# Designing a minibinder against a LytTR family regulator

A tryptophan on a β-strand offers its broad indole ring to a binding partner, with a tyrosine and an arginine close by. This site belongs to the target, a LytTR family transcriptional regulator from Cytophagales.

Target sequence: MNTSVNQPTSALKMHVRNTGKITLPFADLMFLQATGNYSWLHWKDGQRMLLPRTLKYYEPQLPIELFVRAHRSCIINIHYIERMVPTYPDRGGFIHLRSGDVLPVSRRRWVAIRKIYQSLPSITDRYTLTGKA

Starting binder, 67 residues: MIILSSPNLTIVLKIKSDPDDDETLKKIVEFAKELSRKQPKNIEVVEKLLNKLSKEVDIEVIDVSLV

Folding the sequences together gives this model.
Amino acid sequence: MNTSVNQPTSALKMHVRNTGKITLPFADLMFLQATGNYSWLHWKDGQRMLLPRTLKYYEPQLPIELFVRAHRSCIINIHYIERMVPTYPDRGGFIHLRSGDVLPVSRRRWVAIRKIYQSLPSITDRYTLTGKA
Amino acid sequence: MIILSSPNLTIVLKIKSDPDDDETLKKIVEFAKELSRKQPKNIEVVEKLLNKLSKEVDIEVIDVSLV
Repeated sequence: MNTSVNQPTSALKMHVRNTGKITLPFADLMFLQATGNYSWLHWKDGQRMLLPRTLKYYEPQLPIELFVRAHRSCIINIHYIERMVPTYPDRGGFIHLRSGDVLPVSRRRWVAIRKIYQSLPSITDRYTLTGKA
Repeated sequence: MIILSSPNLTIVLKIKSDPDDDETLKKIVEFAKELSRKQPKNIEVVEKLLNKLSKEVDIEVIDVSLV
């Protein structure tokens, strides 16, 4: 029997002595941002977590269907993207989240991430997918 | 609420002032770096560092877990 299983990647779980078990669903994680050798995790409702490893360490532990590496400095939950704003056709741009956060997207990642974002179902995107904006 | 977590030390704290202030968040990162450098093995060191932080940031310490 496998007693040490890390297949449940739907939530970050931790135990804190007096608080007890803390479960933070990855669906609620909006983005991760590099800060030196540390990573800030930005959860909805303003909760933040500072972890002692780089984005490279955490990236493979995140649900691939929810997260994309947009820049060396950030990983973004695609379901929180409000809009993507290009800087120039071949220079990448910025992602604006519903939270108000603005995050960079590298030139190399721009096209791939835009394709993923445009394929997402949404109430408004179904009626505006024709690209009239 | 802010959670600072490492393999053997987790600190849960609440910022009583503006939690979105960039200067405040920078001070939290500096605190985490000091924890990483000192790698404290006893709670007295952690408490001393938290006291130092509290002089710069208006915080409430909710929980400390040192394993």

Structures and outcomes here are computed, not measured: every effect rests on how a structure prediction model rates the interface.

At the start, the binder's first strand pairs with the target's backbone at Arg48 and Leu50. Its first helix covers the target's Trp40 and Tyr38, while its second and third strands meet the target's Val16 to Thr19 stretch. Each design makes one or more swaps in the reference, the best binder so far.

## The first strand and the helix beside it

What does Leu25Glu do in the binder's helix? Predicted affinity is far lower. Leucine lies against the target's Trp40 and Arg48, whereas glutamate keeps only Trp40. The binder also loses Asp20's salt bridge to Arg48 and Ser65's hydrogen bond to the target's Arg17 backbone. In this setting, the new charge apparently fails to make up for the lost contacts.

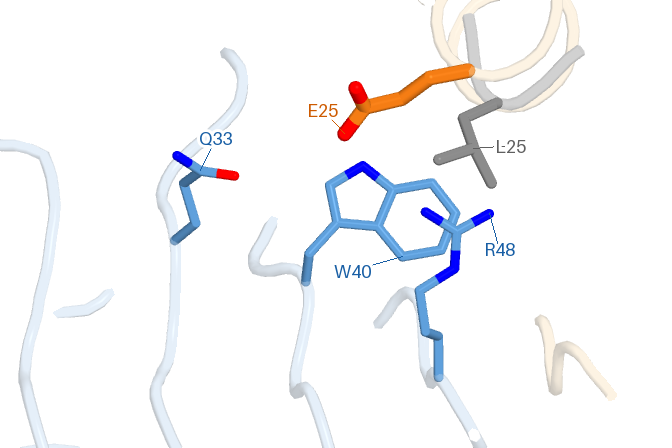
Leu25Glu near the target's Trp40 and Arg48, with the old side chain gray, the new one orange and target residues blue. Each close-up shows one of several predicted models, with close polar atoms joined by dashes; the text counts only contacts that most of the models share.

How does Met1Trp fare at the binder's N-terminus? It underperforms in silico. The backbone hydrogen bond with the target's Arg48 survives, but methionine's contact with the target's Gln47 goes, even as binder Lys33 gains a backbone hydrogen bond to the target's Tyr38. A flexible chain may settle against Gln47 more easily than a rigid ring.

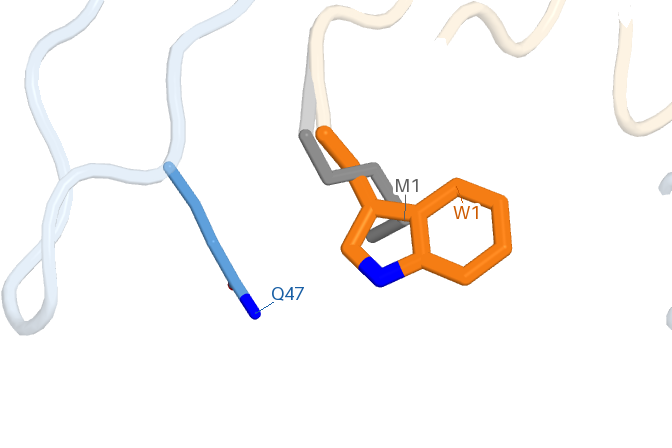
Met1Trp beside the target's Gln47.

What follows from Leu4Val in the first strand? The swap is expected to reduce affinity sharply. Leucine rests on the target's Leu50, which the shorter valine only grazes, so lost nonpolar contact is a plausible cause.

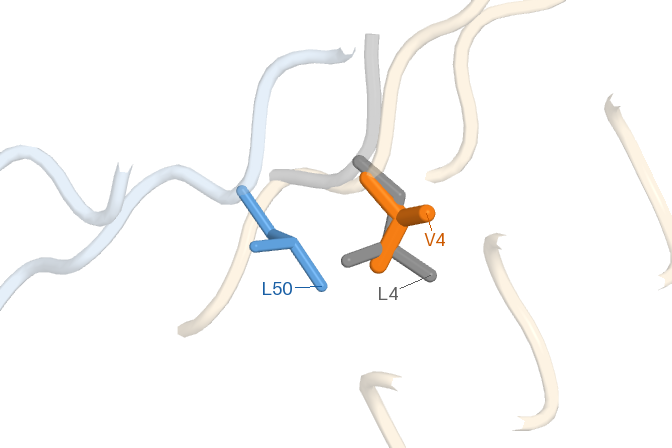
Leu4Val beside the target's Leu50.

What is the effect of Ala32Leu in the helix? The design is much less likely to bind, by the model. Alanine sits against the target's Tyr38 and hydrogen-bonds to it through the backbone. With leucine, no reliable pose emerges, suggesting that this close approach leaves little room.

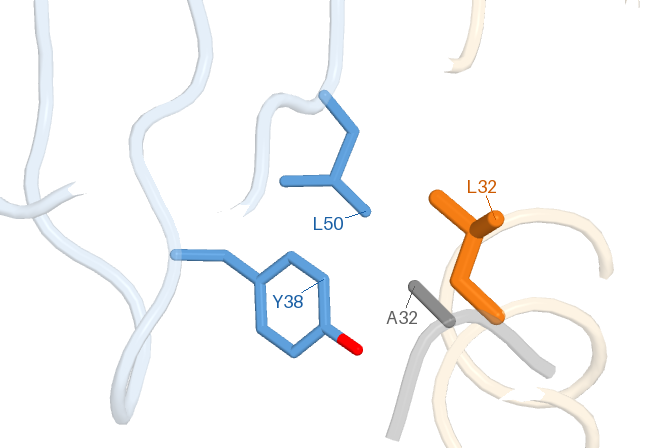
Ala32Leu with the target's Tyr38 and Leu50.

How does Pro7Tyr + Lys33Tyr + Val64Tyr compare? Predicted affinity falls steeply. In the reference, Lys33 leans on the target's Tyr38, Val64 brushes the target's Arg17, and loop residue Pro7 has no steady partner. The model cannot place the variant with confidence, and no single tyrosine can be blamed.

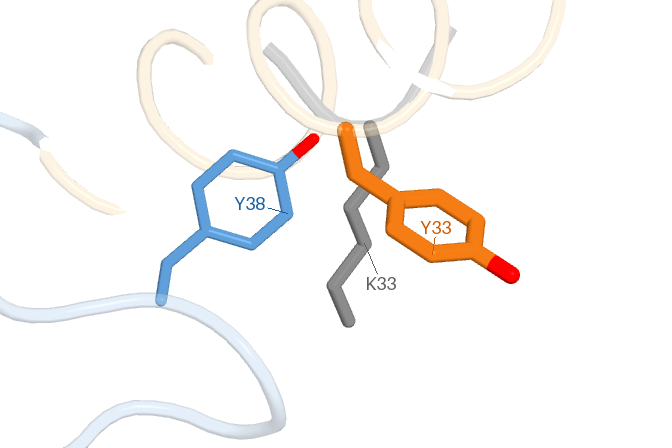
Lys33Tyr near the target's Tyr38, with the variant laid onto the earlier design's pose.

What happens with Val29Trp, midway along the helix? It underperforms badly in silico. Valine nestles against the target's Trp40 and Leu50, but the tryptophan variant has no dependable pose. An indole is probably too large for that space.

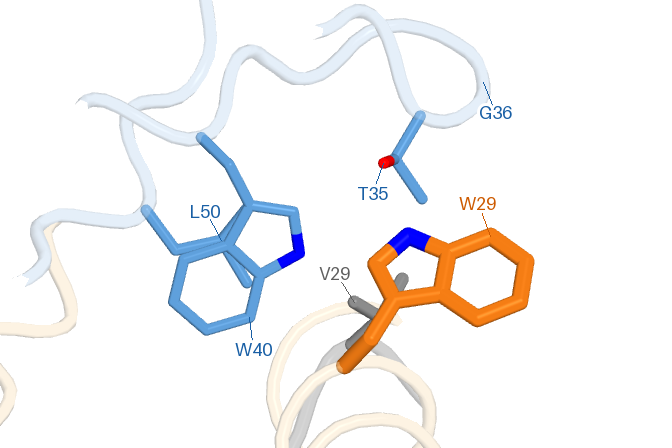
Val29Trp among the target's Thr35, Trp40 and Leu50.

What comes of Ile3Val + Ser5Asp + Asp20Phe? These swaps are expected to reduce affinity greatly. Ile3 normally contacts the target's Met14 and Met49, Ile3 and Ser5 provide strand pairing, and Asp20 forms a salt bridge with the target's Arg48. The variant's placement is uncertain. Less nonpolar surface, a charge in the paired strand or the missing salt bridge could each contribute.

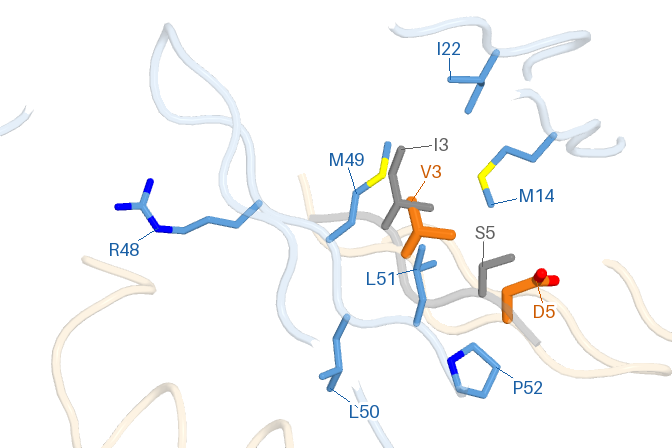
Ile3Val and Ser5Asp with the target's Met14, Met49, Leu50 and Leu51.

Where does Ile3Ala + Ala32Val + Ser65Ile land? Predicted affinity is much lower, and no convincing pose remains. The swaps trim the side chain facing the target's Met14 and Met49, add bulk beside its Tyr38, and remove the hydroxyl at a position that hydrogen-bonds to its Arg17 backbone. Their effects cannot be separated.

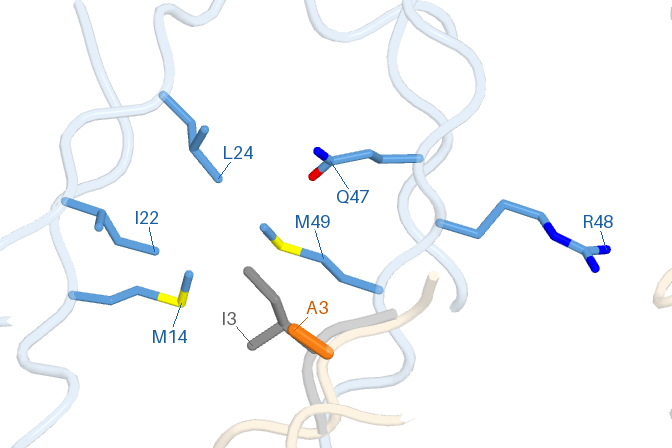
Ile3Ala near the target's Met14 and Met49.

What about Leu4Tyr? By the model, this design is less likely to bind. Tyrosine only skims the target's Tyr38 and Leu50, and binder Leu25 loses contact with the target's Arg48. Like valine, it seems to fit against Leu50 less well than leucine does. The starting binder remains the reference.

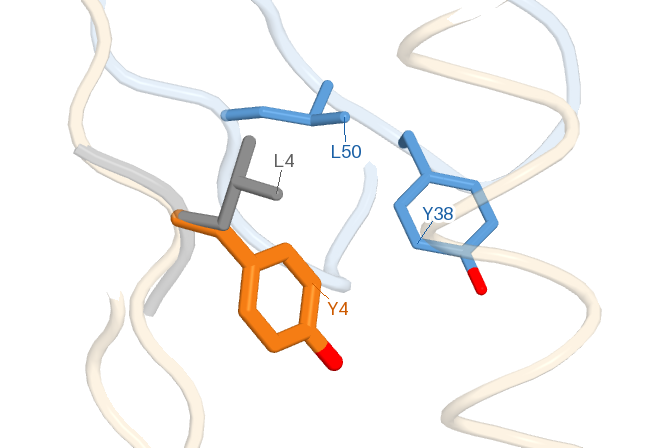
Leu4Tyr with the target's Tyr38 and Leu50.

## Around the target's Arg48, Tyr38 and Arg17

What does Asp21Arg do near the start of the helix? It is expected to enhance affinity. Aspartate has no steady target contact, while arginine forms a salt bridge with the target's Asp101 and lies along the target's Arg48, despite their like charges. The new pairing appears to outweigh what the binder gives up: Pro19's backbone hydrogen bond and Asp20's salt bridge to Arg48, and Leu4's packing against the target's Leu50. This design becomes the reference.

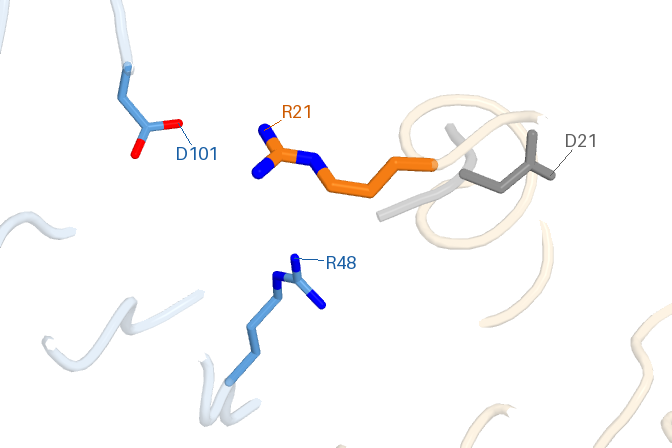
Asp21Arg with the target's Arg48 and Asp101.

With Arg21 in place, how does Ser5Leu + Thr10Glu + Val67Gln perform? It falls far short of the reference in silico. Leu5 reaches the target's Met14 and Leu51 but lacks serine's backbone hydrogen bond with Leu50. Glu10 keeps threonine's contact with the target's Val16 and adds a hydrogen bond to the Arg17 backbone, while Gln67 just brushes Arg17. Other contacts appear too, though binder Asp63 stops resting on Val16. Disturbed strand pairing may outweigh the gains, but no swap is isolated.

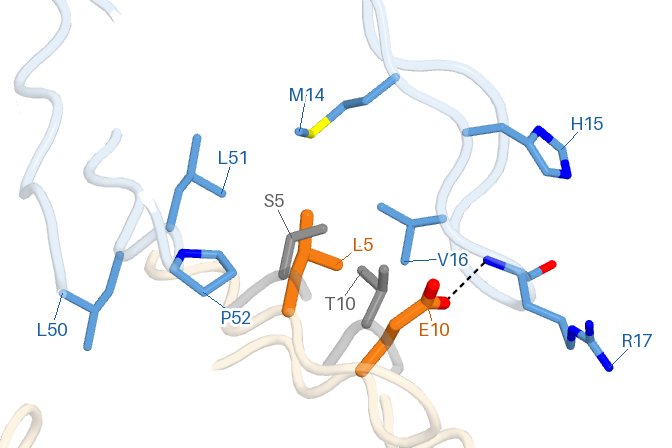
Ser5Leu and Thr10Glu with the target's Met14, Val16, Arg17, Leu50 and Leu51.

What results from Leu4His + Ala32Ile + Leu66Phe? Predicted affinity drops a long way, with no trustworthy pose. In the reference, Leu4 and Leu66 only graze the target's Leu50 and Arg17, respectively, whereas Ala32 sits tightly against its Tyr38. Crowding at position 32 is a reasonable suspect, though the other swaps may share the cost.

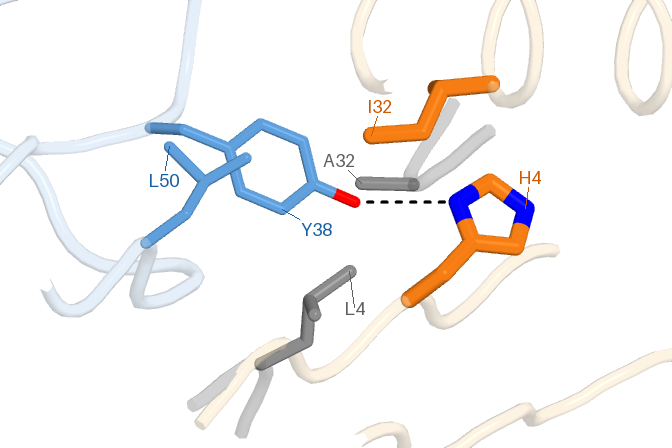
Ala32Ile and Leu4His near the target's Tyr38 and Leu50.

How does Ala32Leu alone behave in the Arg21 reference? The design is far less likely to bind, by the model. Alanine's close fit against the target's Tyr38 again gives way to an unresolved pose. The same result in both backgrounds supports a size limit here.

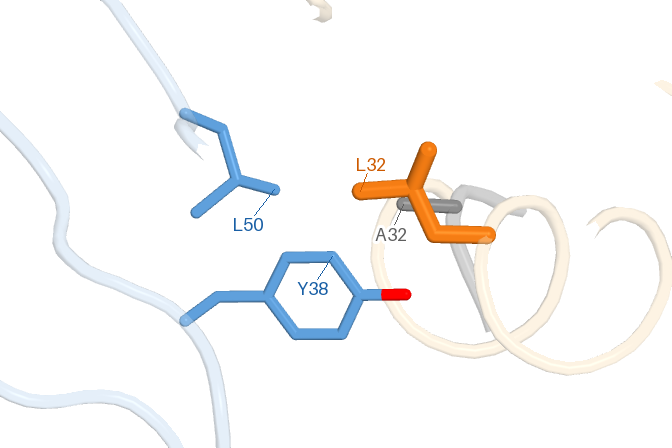
Ala32Leu beside the target's Tyr38 and Leu50.

What does Ser65Trp bring to the third strand? Predicted affinity is lower. Serine touches the target's Arg17, and tryptophan keeps that contact while adding the target's His15. The contacts alone do not explain the decline.

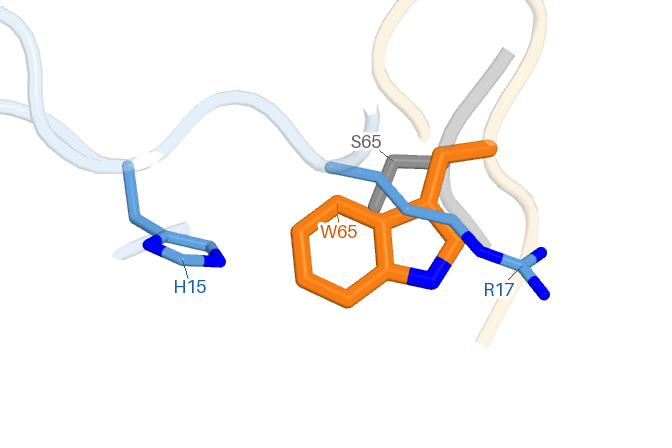
Ser65Trp with the target's His15 and Arg17.

## The faces toward the target's Trp40 and Tyr38

How does Ile2Val affect the first strand? It outperforms the reference in silico. Both side chains rest on the target's Trp40, so the contacts reveal no clear cause. Valine keeps the β-branching that suits a strand and may simply fit more comfortably. Val2 joins Arg21 in the reference.

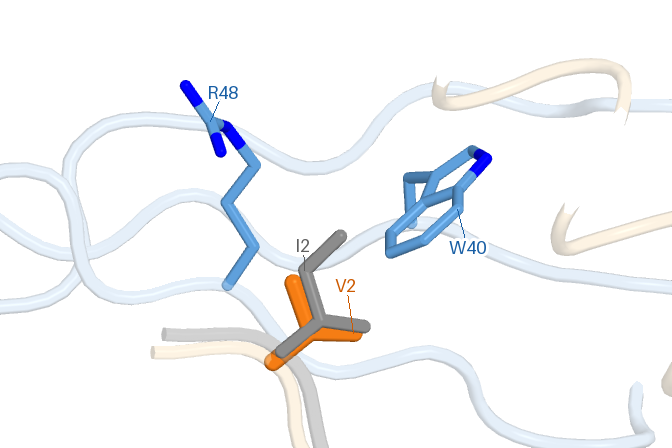
Ile2Val near the target's Trp40 and Arg48.

What happens with Ser36Ile, farther along the helix? The swap is expected to reduce affinity substantially. Both residues make only glancing contact with the target's Tyr38, and binder Leu4 even regains its packing against the target's Leu50. Contacts do not account for the loss, though a polar side chain may better suit the neighborhood of the tyrosine hydroxyl.

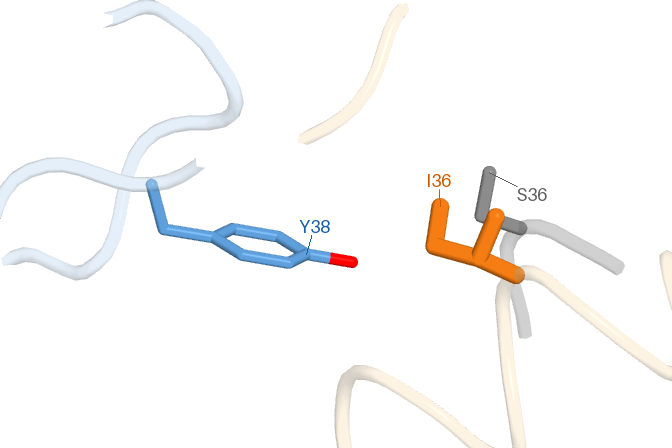
Ser36Ile beside the target's Tyr38.

How does Lys33Val + Val64Gln + Leu66Glu compare? It underperforms by a wide margin in silico and yields no reliable pose. Lysine's long chain lies against the target's Tyr38, while Val64 scarcely meets the target and Leu66 has no steady contact. Valine at 33 may be too short, but the third-strand swaps could also unsettle the binder's fold.

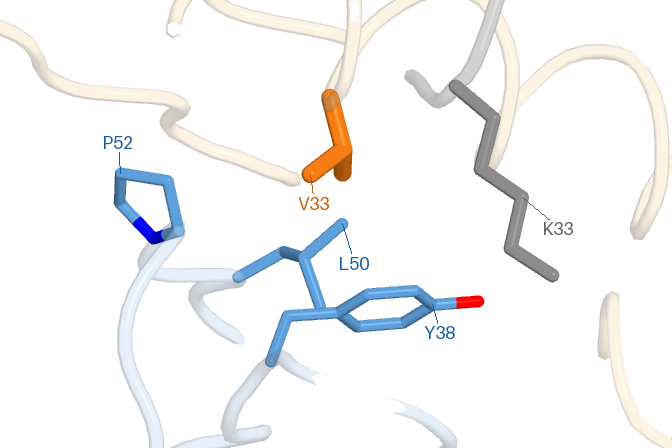
Lys33Val near the target's Tyr38, Leu50 and Pro52.

What is the outcome of Ser5Val + Leu25Glu + Ser36Glu? Predicted affinity is higher, and all three swaps are kept. Val5 preserves the backbone hydrogen bond with the target's Leu50 and adds nonpolar contact with its Met49 and Leu51. Glu25 stays against the target's Trp40, hydrogen-bonds to its His42 and replaces leucine's packing on Arg48 with a salt bridge. Glu36 turns a faint touch on the target's Tyr38 into a hydrogen bond. Binder Val2 and Asp18 also engage Arg48.

No single swap can take the credit. Leu25Glu alone sharply lowered predicted affinity in the starting binder, so its value probably depends on its surroundings, which now include Arg21.

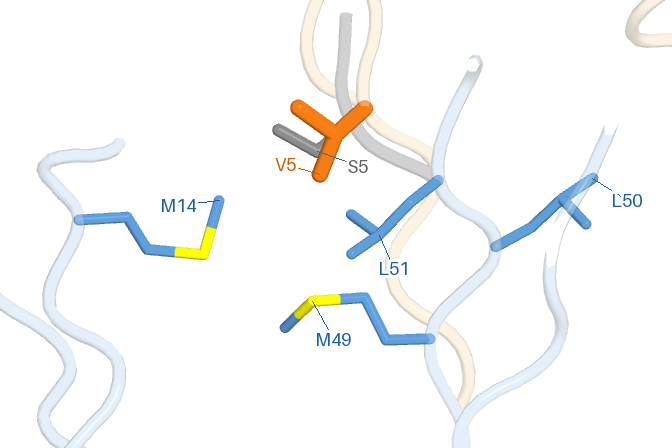
Ser5Val with the target's Met14, Met49, Leu50 and Leu51.

## The whole interface

The best design carries Ile2Val + Ser5Val + Asp21Arg + Leu25Glu + Ser36Glu. Its interface is confidently modelled, and it far outperforms the starting binder in silico.

Final binder: MVILVSPNLTIVLKIKSDPDRDETEKKIVEFAKELERKQPKNIEVVEKLLNKLSKEVDIEVIDVSLV

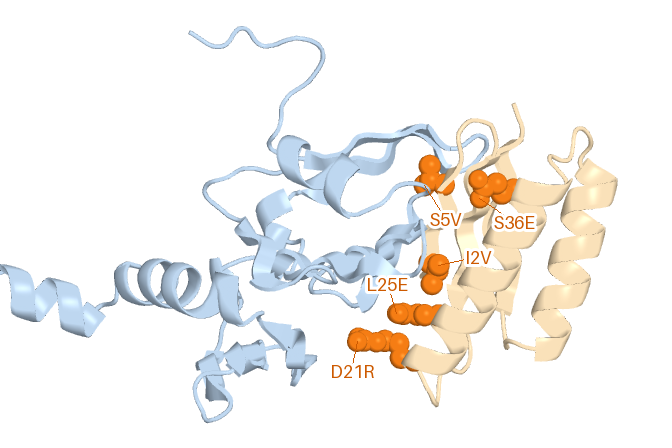
The final complex, with the target pale blue, the binder pale orange and side chains that differ from the start as orange spheres.

The predictions favor a binder strand that pairs with the target's Arg48 and Leu50 backbone and carries moderately sized nonpolar side chains: Met1 toward the target's Gln47, Val2 on Trp40, Ile3 on Met14 and Met49, and Val5 on Met49 and Leu51. Leucine is preferred to valine or tyrosine at binder position 4.

In the helix, they favor a compact nonpolar center, with binder Ile28 and Val29 on the target's Trp40, and a small Ala32 and long Lys33 against its Tyr38. Charged residues flank this center. Binder Arg21 reaches the target's Asp101, while Glu25 (toward the target's His42 and Arg48) and Glu36 (toward its Tyr38) are supported only in combination with Val5. Binder Thr10, Val12 and Asp63 hold the target's Val16 to Thr19 stretch, although none is varied alone.

The model argues against extra bulk at binder positions 29 and 32, tryptophan at 1 or 65, isoleucine at 36, and added contacts that come at the expense of strand pairing.